Antibody mutants against a KTSC domain-containing protein

The target was a KTSC domain-containing protein from Pseudomonadota: MRAHRFPQSSMIARIGYDEETGILSISFHDTGKYLYYDVPVALFEEFCRAPSAGTFFNARIKDDFRCRRDPERRRFGPNA

The starting antibody Fv, numbered sequentially along each chain, was: VH: QITLKESGPTLVKPTQTLTLTCTFSGFPLDTLIIKISWIRQPPGKALEWLASIWAIDGKNYNPSLKSRLTVTKDTSKNQVVLTMTNMDPVDTATYYCARSGKYGFDYWGQGTLVTVSS VL: DIQMTQSPSSLSTSVGDRVTITCRASQDIDYFLAWYQQKPGKAPKLLIYDADKLQSGVASRFSGSGSGTDFTFTISSLQPEDVATYFCQQDIKYPWTFGQGTKLEIK

Backbone model:
Amino acid sequence: MRAHRFPQSSMIARIGYDEETGILSISFHDTGKYLYYDVPVALFEEFCRAPSAGTFFNARIKDDFRCRRDPERRRFGPNA
Amino acid sequence: QITLKESGPTLVKPTQTLTLTCTFSGFPLDTLIIKISWIRQPPGKALEWLASIWAIDGKNYNPSLKSRLTVTKDTSKNQVVLTMTNMDPVDTATYYCARSGKYGFDYWGQGTLVTVSS
Amino acid sequence: DIQMTQSPSSLSTSVGDRVTITCRASQDIDYFLAWYQQKPGKAPKLLIYDADKLQSGVASRFSGSGSGTDFTFTISSLQPEDVATYFCQQDIKYPWTFGQGTKLEIK
């Protein structure tokens, strides 16, 4: 599991990626954690380097991958 | 008009390396959500997913076989190549290449039977 | 890895009958399930995706339902050309896994 924080983003607190399953997790500040399925690892790596996490999400992730809300509702810490 | 076709040897000896080529037409391998996958089916048994390769630099391998598999692409030739090392009689199967986007494997090649015998 | 268990393993019934095949996932796969038809010597053909969505060009007598771990595939009125093996497949996470299949025959 790899993780990356976006301390300057108003939309996205952090992302995580599991290379074994291909699942990208996105922790939104306002709406919680969502799972995006069948995501290429190279796209996660581009996401980590994106100048704007929100812009990258809207352009490259939001409509191209199936998603669901994380039913466990794991909260990130105060530094996420 | 979308087609995929597997090519390569049909008989391989144990310990040899299998190389299969998937040649496709009717779509470009240049969209983010399109990938080509290799899937095999031993006679009378379930399908087993082996590997996938994306239009961008992205690959996924079945973890149980990862040390033996390599998948590569040549988009200028509309080809994807699977290499599987150290073949064994239990690897005897029909090998398919298939396309997928956001949903399921929507187009399949006809498959090629690869027999591994001493 | 997510195991996909189908039942029955084989089924013999008459033209015009309703056919029901079930698939169980070893863990929650939400709606991330596809159904395929495979005739002898041929590649699989996608019939149903996302548990209940009919693939383009597929006859309306085929349908799917379910979510979570328990899924059902139905042929509302069996036709002679429906003789085949039917597989479920999960695509929620790698590795992608398939059911062992259900062989459908006509009496």

All structures and outcomes described here are a model's predictions, plausible but not verified by measurement.

1. The first mutant changed W to S at position 54 of the heavy chain, and was predicted to bind much more weakly than the starting design, which remained the reference. In CDR-H2, the tryptophan had rested against target D38 and P40. The mutant could not be placed reliably on the target, but serine was probably too small to cover the surface that the ring had covered.

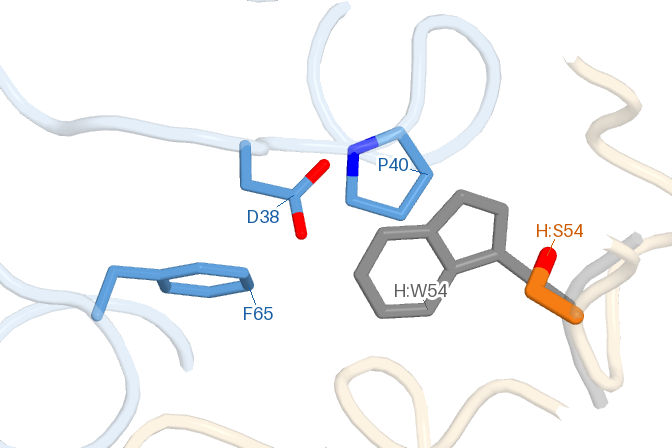
Heavy W to S at position 54, with the old side chain in gray, the new one in orange, and target D38, P40 and F65 in blue. Throughout, dashed lines are the polar contacts of just the one model drawn; the discussion ignores those that don't recur across predictions.

2. Combining I to Y at heavy position 56 with Y to H at light position 94 was computed to be unfavorable. Heavy I56 had made hydrophobic contact with target P40, A42 and L43. Light Y94 had touched target T21 and G22, hydrogen bonding to D38 and, backbone to backbone, to T21. With no dependable structure for the mutant, the loss could not be traced to either site.

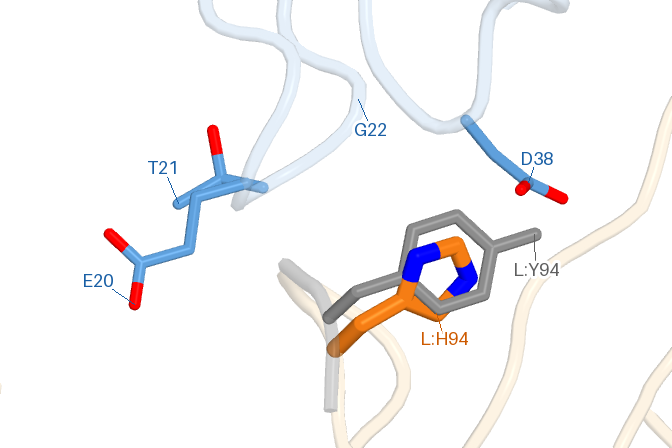
Light Y to H at position 94, near target E20, T21, G22 and D38.

3. I to Y at heavy position 33 was predicted to be tolerated, ranking about level with the reference, and was not kept. Both side chains leaned on target D64 from CDR-H1, which suggested room for an aromatic ring but little to gain from one.

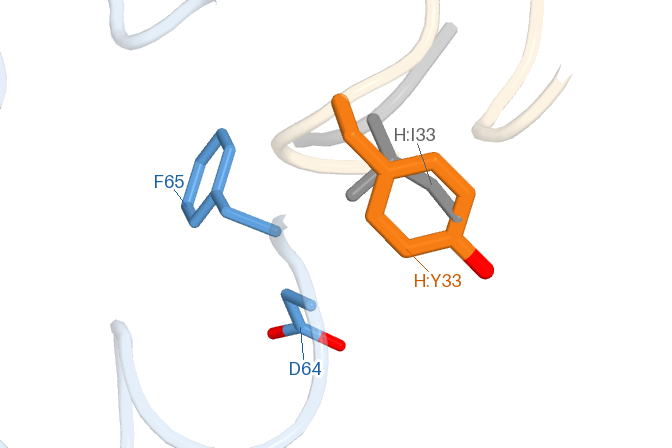
Heavy I to Y at position 33, beside target D64 and F65.

4. With two light chain mutations, Y to D at position 31 and K to A at position 93, the modelled interaction got stronger, and this mutant became the reference. In CDR-L1, Y31 had only grazed target R66 and C67, whereas D31 formed a salt bridge with target R68. In CDR-L3, A93 kept the lysine's contact with target T21 but not with I23. Elsewhere, light F32 took over from light D30 in lying against target R68, and heavy K102 gained a backbone hydrogen bond to target R66. The new charge pair was a plausible reason for the gain, though neither mutation was tested alone.

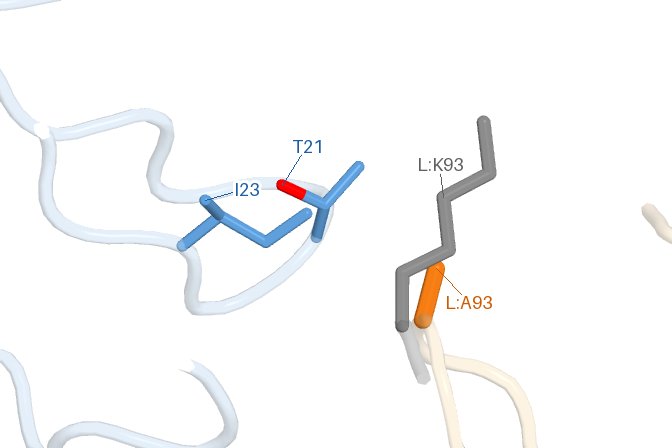
Light K to A at position 93, with target T21 and I23.

5. The light chain pair D to E at position 30 and F to W at position 32 was predicted to be severely damaging. Light D30 had only marginal contact with target R68, while light F32 sat against target Y37, R66 and R68. The bulkier tryptophan may not have fitted there, but the mutant's placement was uncertain and the longer acid could also have contributed.

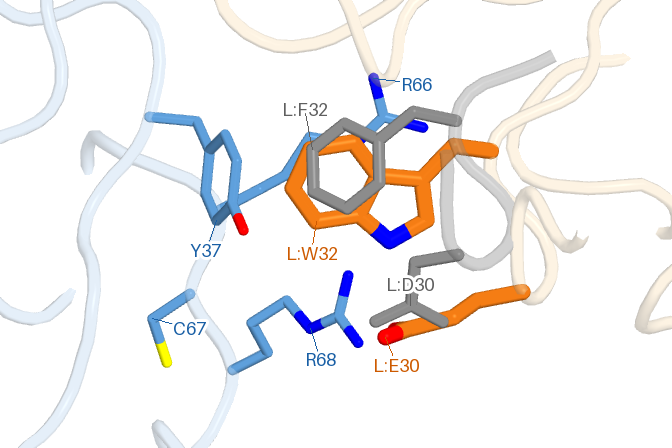
Light D to E at position 30 and F to W at position 32, with target Y37, R66, C67 and R68.

6. A mutant with G to S at heavy position 58 was predicted to bind much more tightly, and it became the reference. The CDR-H2 glycine had made no lasting contact with the target. Serine nestled against target P40 and hydrogen bonded to the backbone of V41, at the start of a helix. A small polar side chain seemed well suited to this exposed backbone, outweighing a lost contact between heavy L32 and target R60.

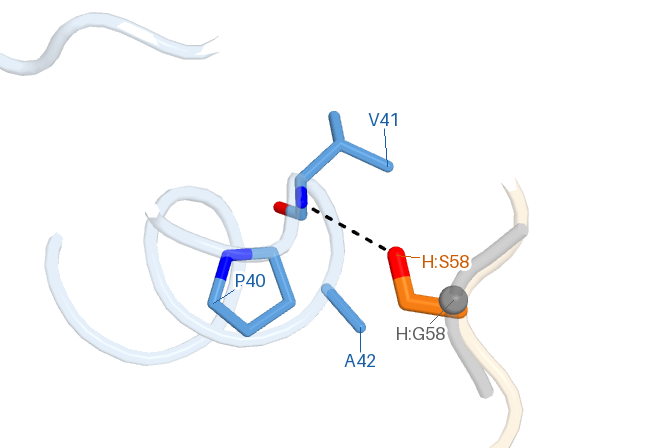
Heavy G to S at position 58, beside target P40, V41 and A42.

7. Y to T at heavy position 103, together with Y to D at light position 94, was inferior by the score. Heavy Y103 in CDR-H3 had lain against target R66, while threonine found no stable contact. Light D94 kept the backbone hydrogen bond with target T21, but replaced the tyrosine's hydrogen bond to target D38 with a nearby negative charge. Lost packing and charge repulsion could each have played a part.

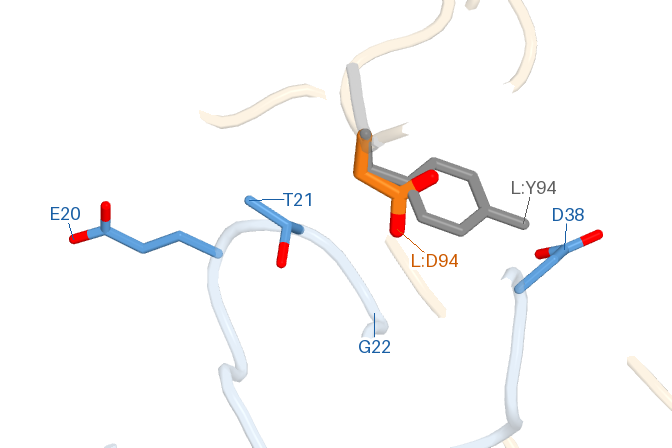
Light Y to D at position 94, near target T21, G22 and D38.

8. The modelled interaction became far weaker with F to Y at light position 32. The ring still met target Y37 and R66 but no longer R68. Since tyrosine adds only a hydroxyl, the site appeared to have little room for extra size or polarity, although the contacts alone did not fully explain so large a drop.

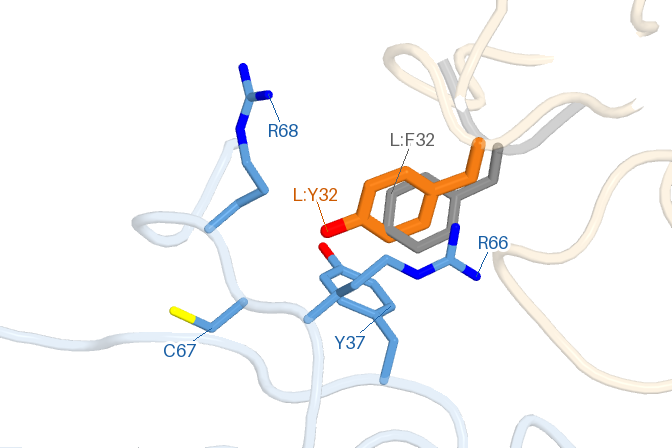
Light F to Y at position 32, with target Y37, R66 and R68.

9. Changing K to T at heavy position 35 was computed to be unfavorable. The CDR-H1 lysine had formed a salt bridge with target D38, and threonine made no consistent contact in its place. A short, neutral side chain presumably lacked both the reach and the charge to pair with that aspartate.

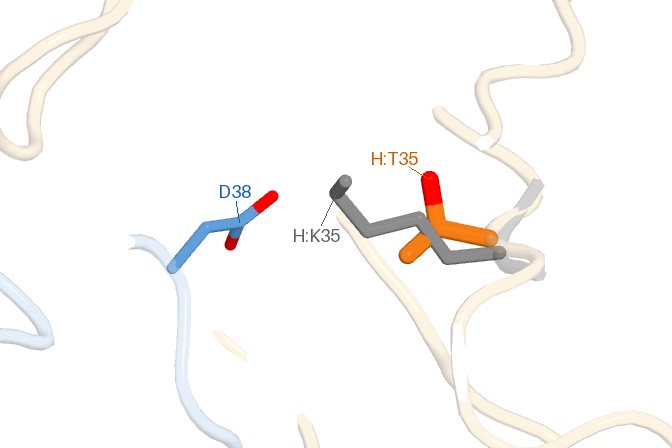
Heavy K to T at position 35, with target D38.

10. S took the place of leucine in the next mutation, L to S at heavy position 32, and predicted binding was about unchanged, so the reference stayed. The leucine had rested on target L43 and F65, while serine merely brushed those residues, P40 and D64. This hydrophobic contact apparently contributed little: a residue can touch the target without being important to the interface.

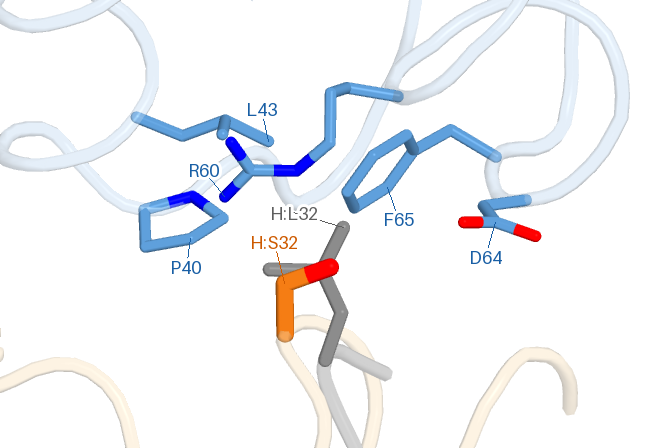
Heavy L to S at position 32, near target P40, L43, D64 and F65.

11. S to R at heavy position 58 was far inferior by the score. It removed the serine that touched target P40 and hydrogen bonded to the V41 backbone, and the model found no convincing arrangement of the complex. Arginine was probably too large for the space beside the helix.

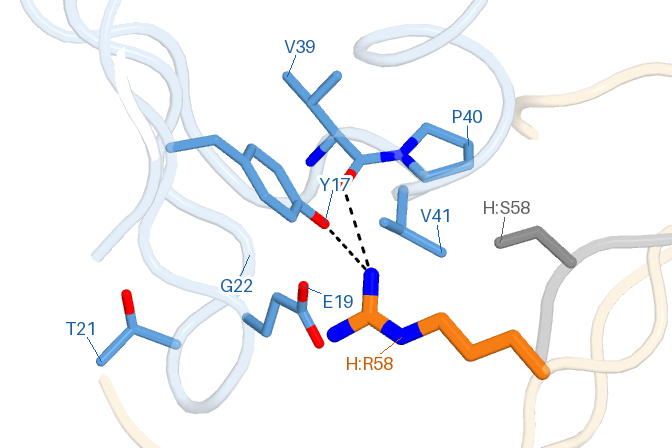
Heavy S to R at position 58, with target residues including E19, P40 and V41.

12. In the light chain, I to F at position 92 plus Y to D at position 94 was predicted to be highly damaging. Phenylalanine preserved the isoleucine's contact with target Y37, while light D94 again lost the hydrogen bond to target D38 and put a like charge beside it. Both mutants carrying this aspartate had fallen behind, consistent with repulsion, but neither isolated it. The bulkier light F92 may have carried its own cost.

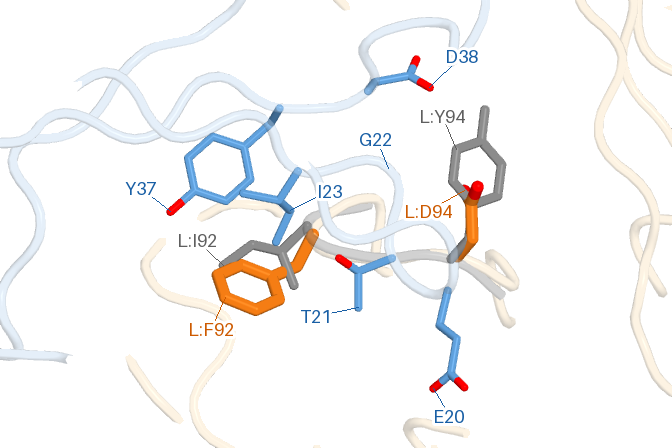
Light I to F at position 92 and Y to D at position 94, with target T21, Y37 and D38.

13. A mutant carrying F to L at light position 32 and I to W at light position 92 was predicted to bind far more weakly. Leucine retained target Y37 but lost R66 and R68, and tryptophan contacted target T21 and I23 instead of Y37. The surroundings shifted too: target R68 exchanged its salt bridge with light D30 for one with light D50, and light D91 lost its backbone hydrogen bond to target R66. The pair seemed to disturb the fit around both arginines, and new contacts elsewhere did not compensate.

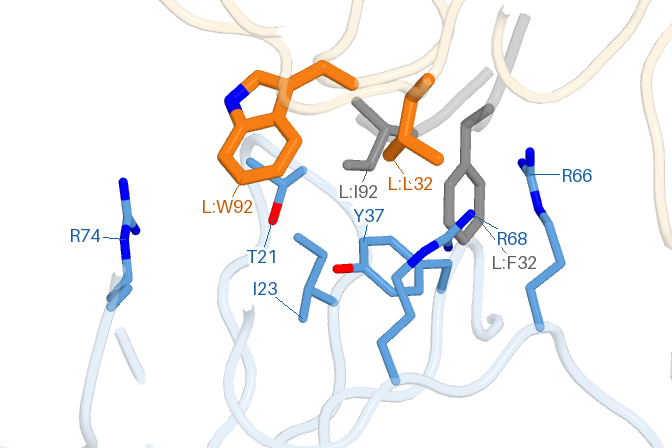
Light F to L at position 32 and I to W at position 92, with target T21, I23, Y37, R66 and R68.

14. After I to D at heavy position 56 and W to Y at light position 96, the modelled interaction got weaker. Heavy D56 still touched target A42, but gave up P40 and L43 and sat close to the negatively charged E46. Light Y96 hydrogen bonded to target D38 where tryptophan had pressed against it, and heavy L32 and I33 both lost target F65. An acid looked poorly matched to a hydrophobic patch bordered by glutamate, though the two mutations' effects could not be separated.

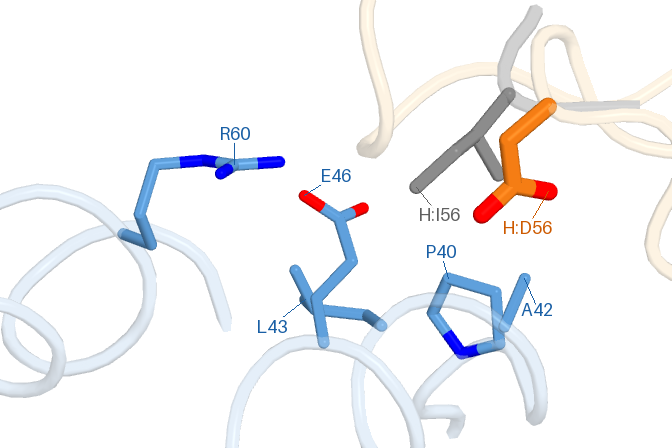
Heavy I to D at position 56, near target P40, A42, L43 and E46.

15. W to F at heavy position 54 was computed to be neutral and was not carried forward. Phenylalanine covered target P40 as tryptophan did in the reference. Nearby, heavy K35 added contact with target D38, while heavy L32 lost target F65 and heavy I33 lost target D64. Set against the large loss with serine, this suggested that a smaller aromatic ring was enough to cover the proline.

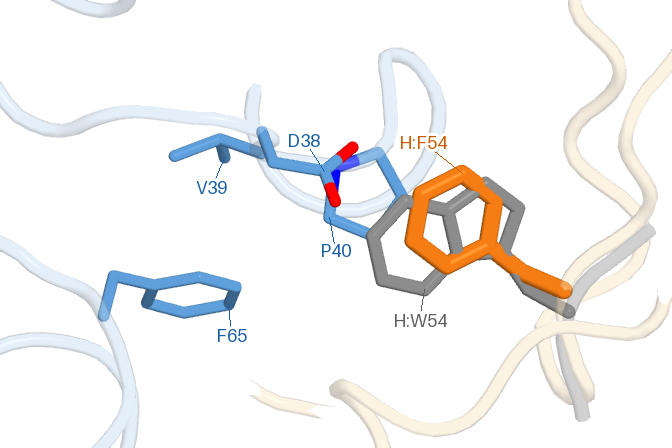
Heavy W to F at position 54, with target D38, V39, P40 and F65.

16. Pairing K to H at heavy position 102 with W to N at light position 96 was computed to be strongly unfavorable. The CDR-H3 lysine had stretched along target F65 and R66 and hydrogen bonded to the D63 backbone. Histidine kept a backbone hydrogen bond to target R66 but otherwise shifted to D64. Light N96 lost the tryptophan's contact with target D38, and light Y94 no longer lay against that residue. Either smaller side chain could have left the interface less well filled.

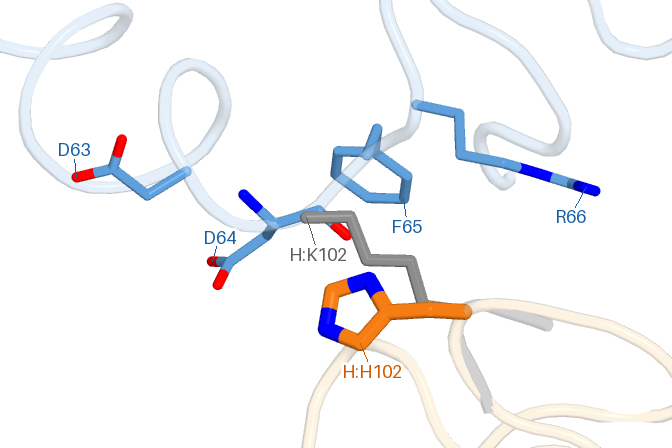
Heavy K to H at position 102, beside target D63, D64, F65 and R66.

17. The heavy chain mutations L to G at position 32 and W to F at position 54 were together predicted to be tolerated, without displacing the reference. Glycine made no persistent contact, and phenylalanine stayed on target P40. This agreed with the single mutants: the leucine seemed dispensable, and either ring served at position 54.

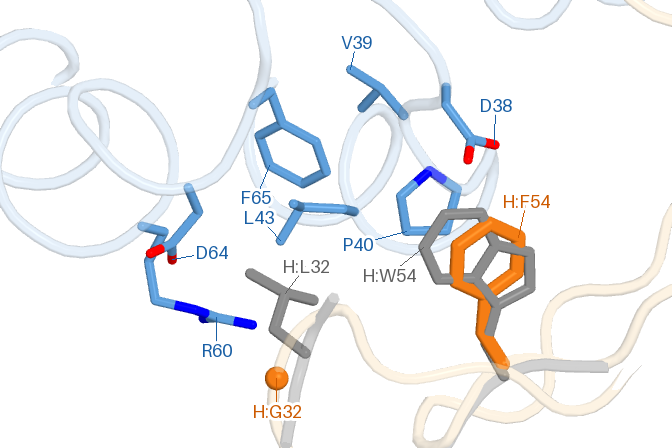
Heavy L to G at position 32 and W to F at position 54, with target P40, L43 and F65.

18. S to I at heavy position 58 made the modelled interaction much weaker. Isoleucine touched target A42 instead of P40, and the hydrogen bond to the V41 backbone disappeared. Neighboring heavy I56 also lost target A42 and L43, and a new salt bridge between light D50 and target R68 did not make up the difference. Alongside glycine and arginine, this result suggested that the position called for both small size and a hydrogen-bonding group.

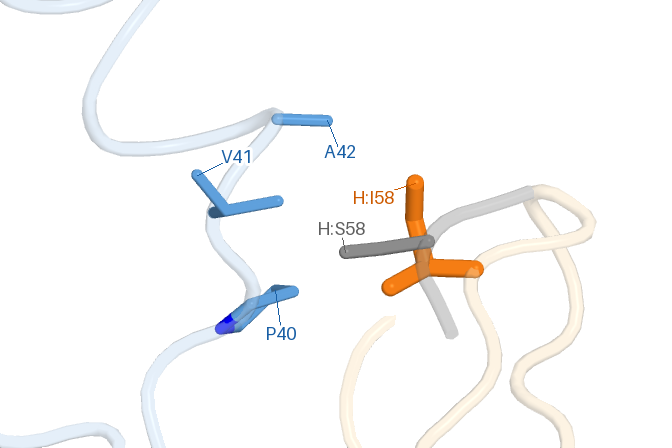
Heavy S to I at position 58, beside target P40, V41 and A42.

The best design overall was mutant 6, predicted to bind much more tightly than the start and with a confidently modelled interface. It carried Y to D at light position 31, K to A at light position 93 and G to S at heavy position 58.

Its sequence was: VH: QITLKESGPTLVKPTQTLTLTCTFSGFPLDTLIIKISWIRQPPGKALEWLASIWAIDSKNYNPSLKSRLTVTKDTSKNQVVLTMTNMDPVDTATYYCARSGKYGFDYWGQGTLVTVSS VL: DIQMTQSPSSLSTSVGDRVTITCRASQDIDDFLAWYQQKPGKAPKLLIYDADKLQSGVASRFSGSGSGTDFTFTISSLQPEDVATYFCQQDIAYPWTFGQGTKLEIK

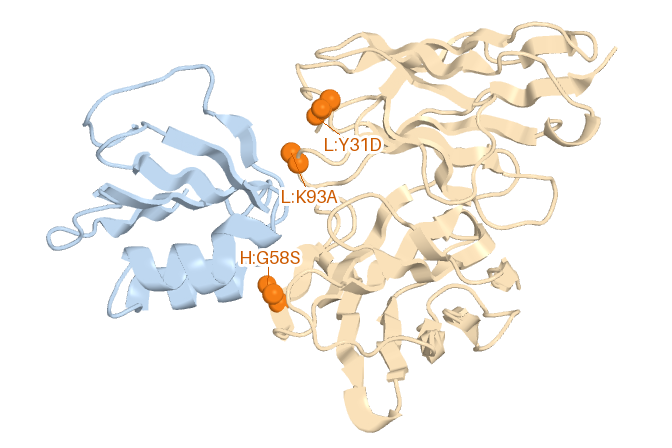
The whole final complex, with the target in pale blue, the binder in pale orange and side chains that differ from the start as orange spheres.

Against this target, the predictions favored a close fit in three areas. Around target P40 and the following helix, they favored serine at heavy 58, an aromatic ring at heavy 54 and probably a hydrophobic side chain at heavy 56. At target D38, they favored lysine at heavy 35, with light Y94 and W96 alongside, though those two were changed only in double mutants. Around target R66 and R68, they favored phenylalanine at light 32, set among aspartates at light 30, 31, 50 and 91 that paired with the arginines. Heavy K102 and Y103 also lined target R66, again with support only from double mutants.

Heavy positions 32 and 33 accepted the substitutions tried. The predictions argued against bulky side chains at heavy 58, losing the ring at heavy 54 or the positive charge at heavy 35, and even a conservative change at light 32. Negative charge appeared useful beside the target's arginines, but was best avoided at light 94 and heavy 56, where it faced target D38 and E46.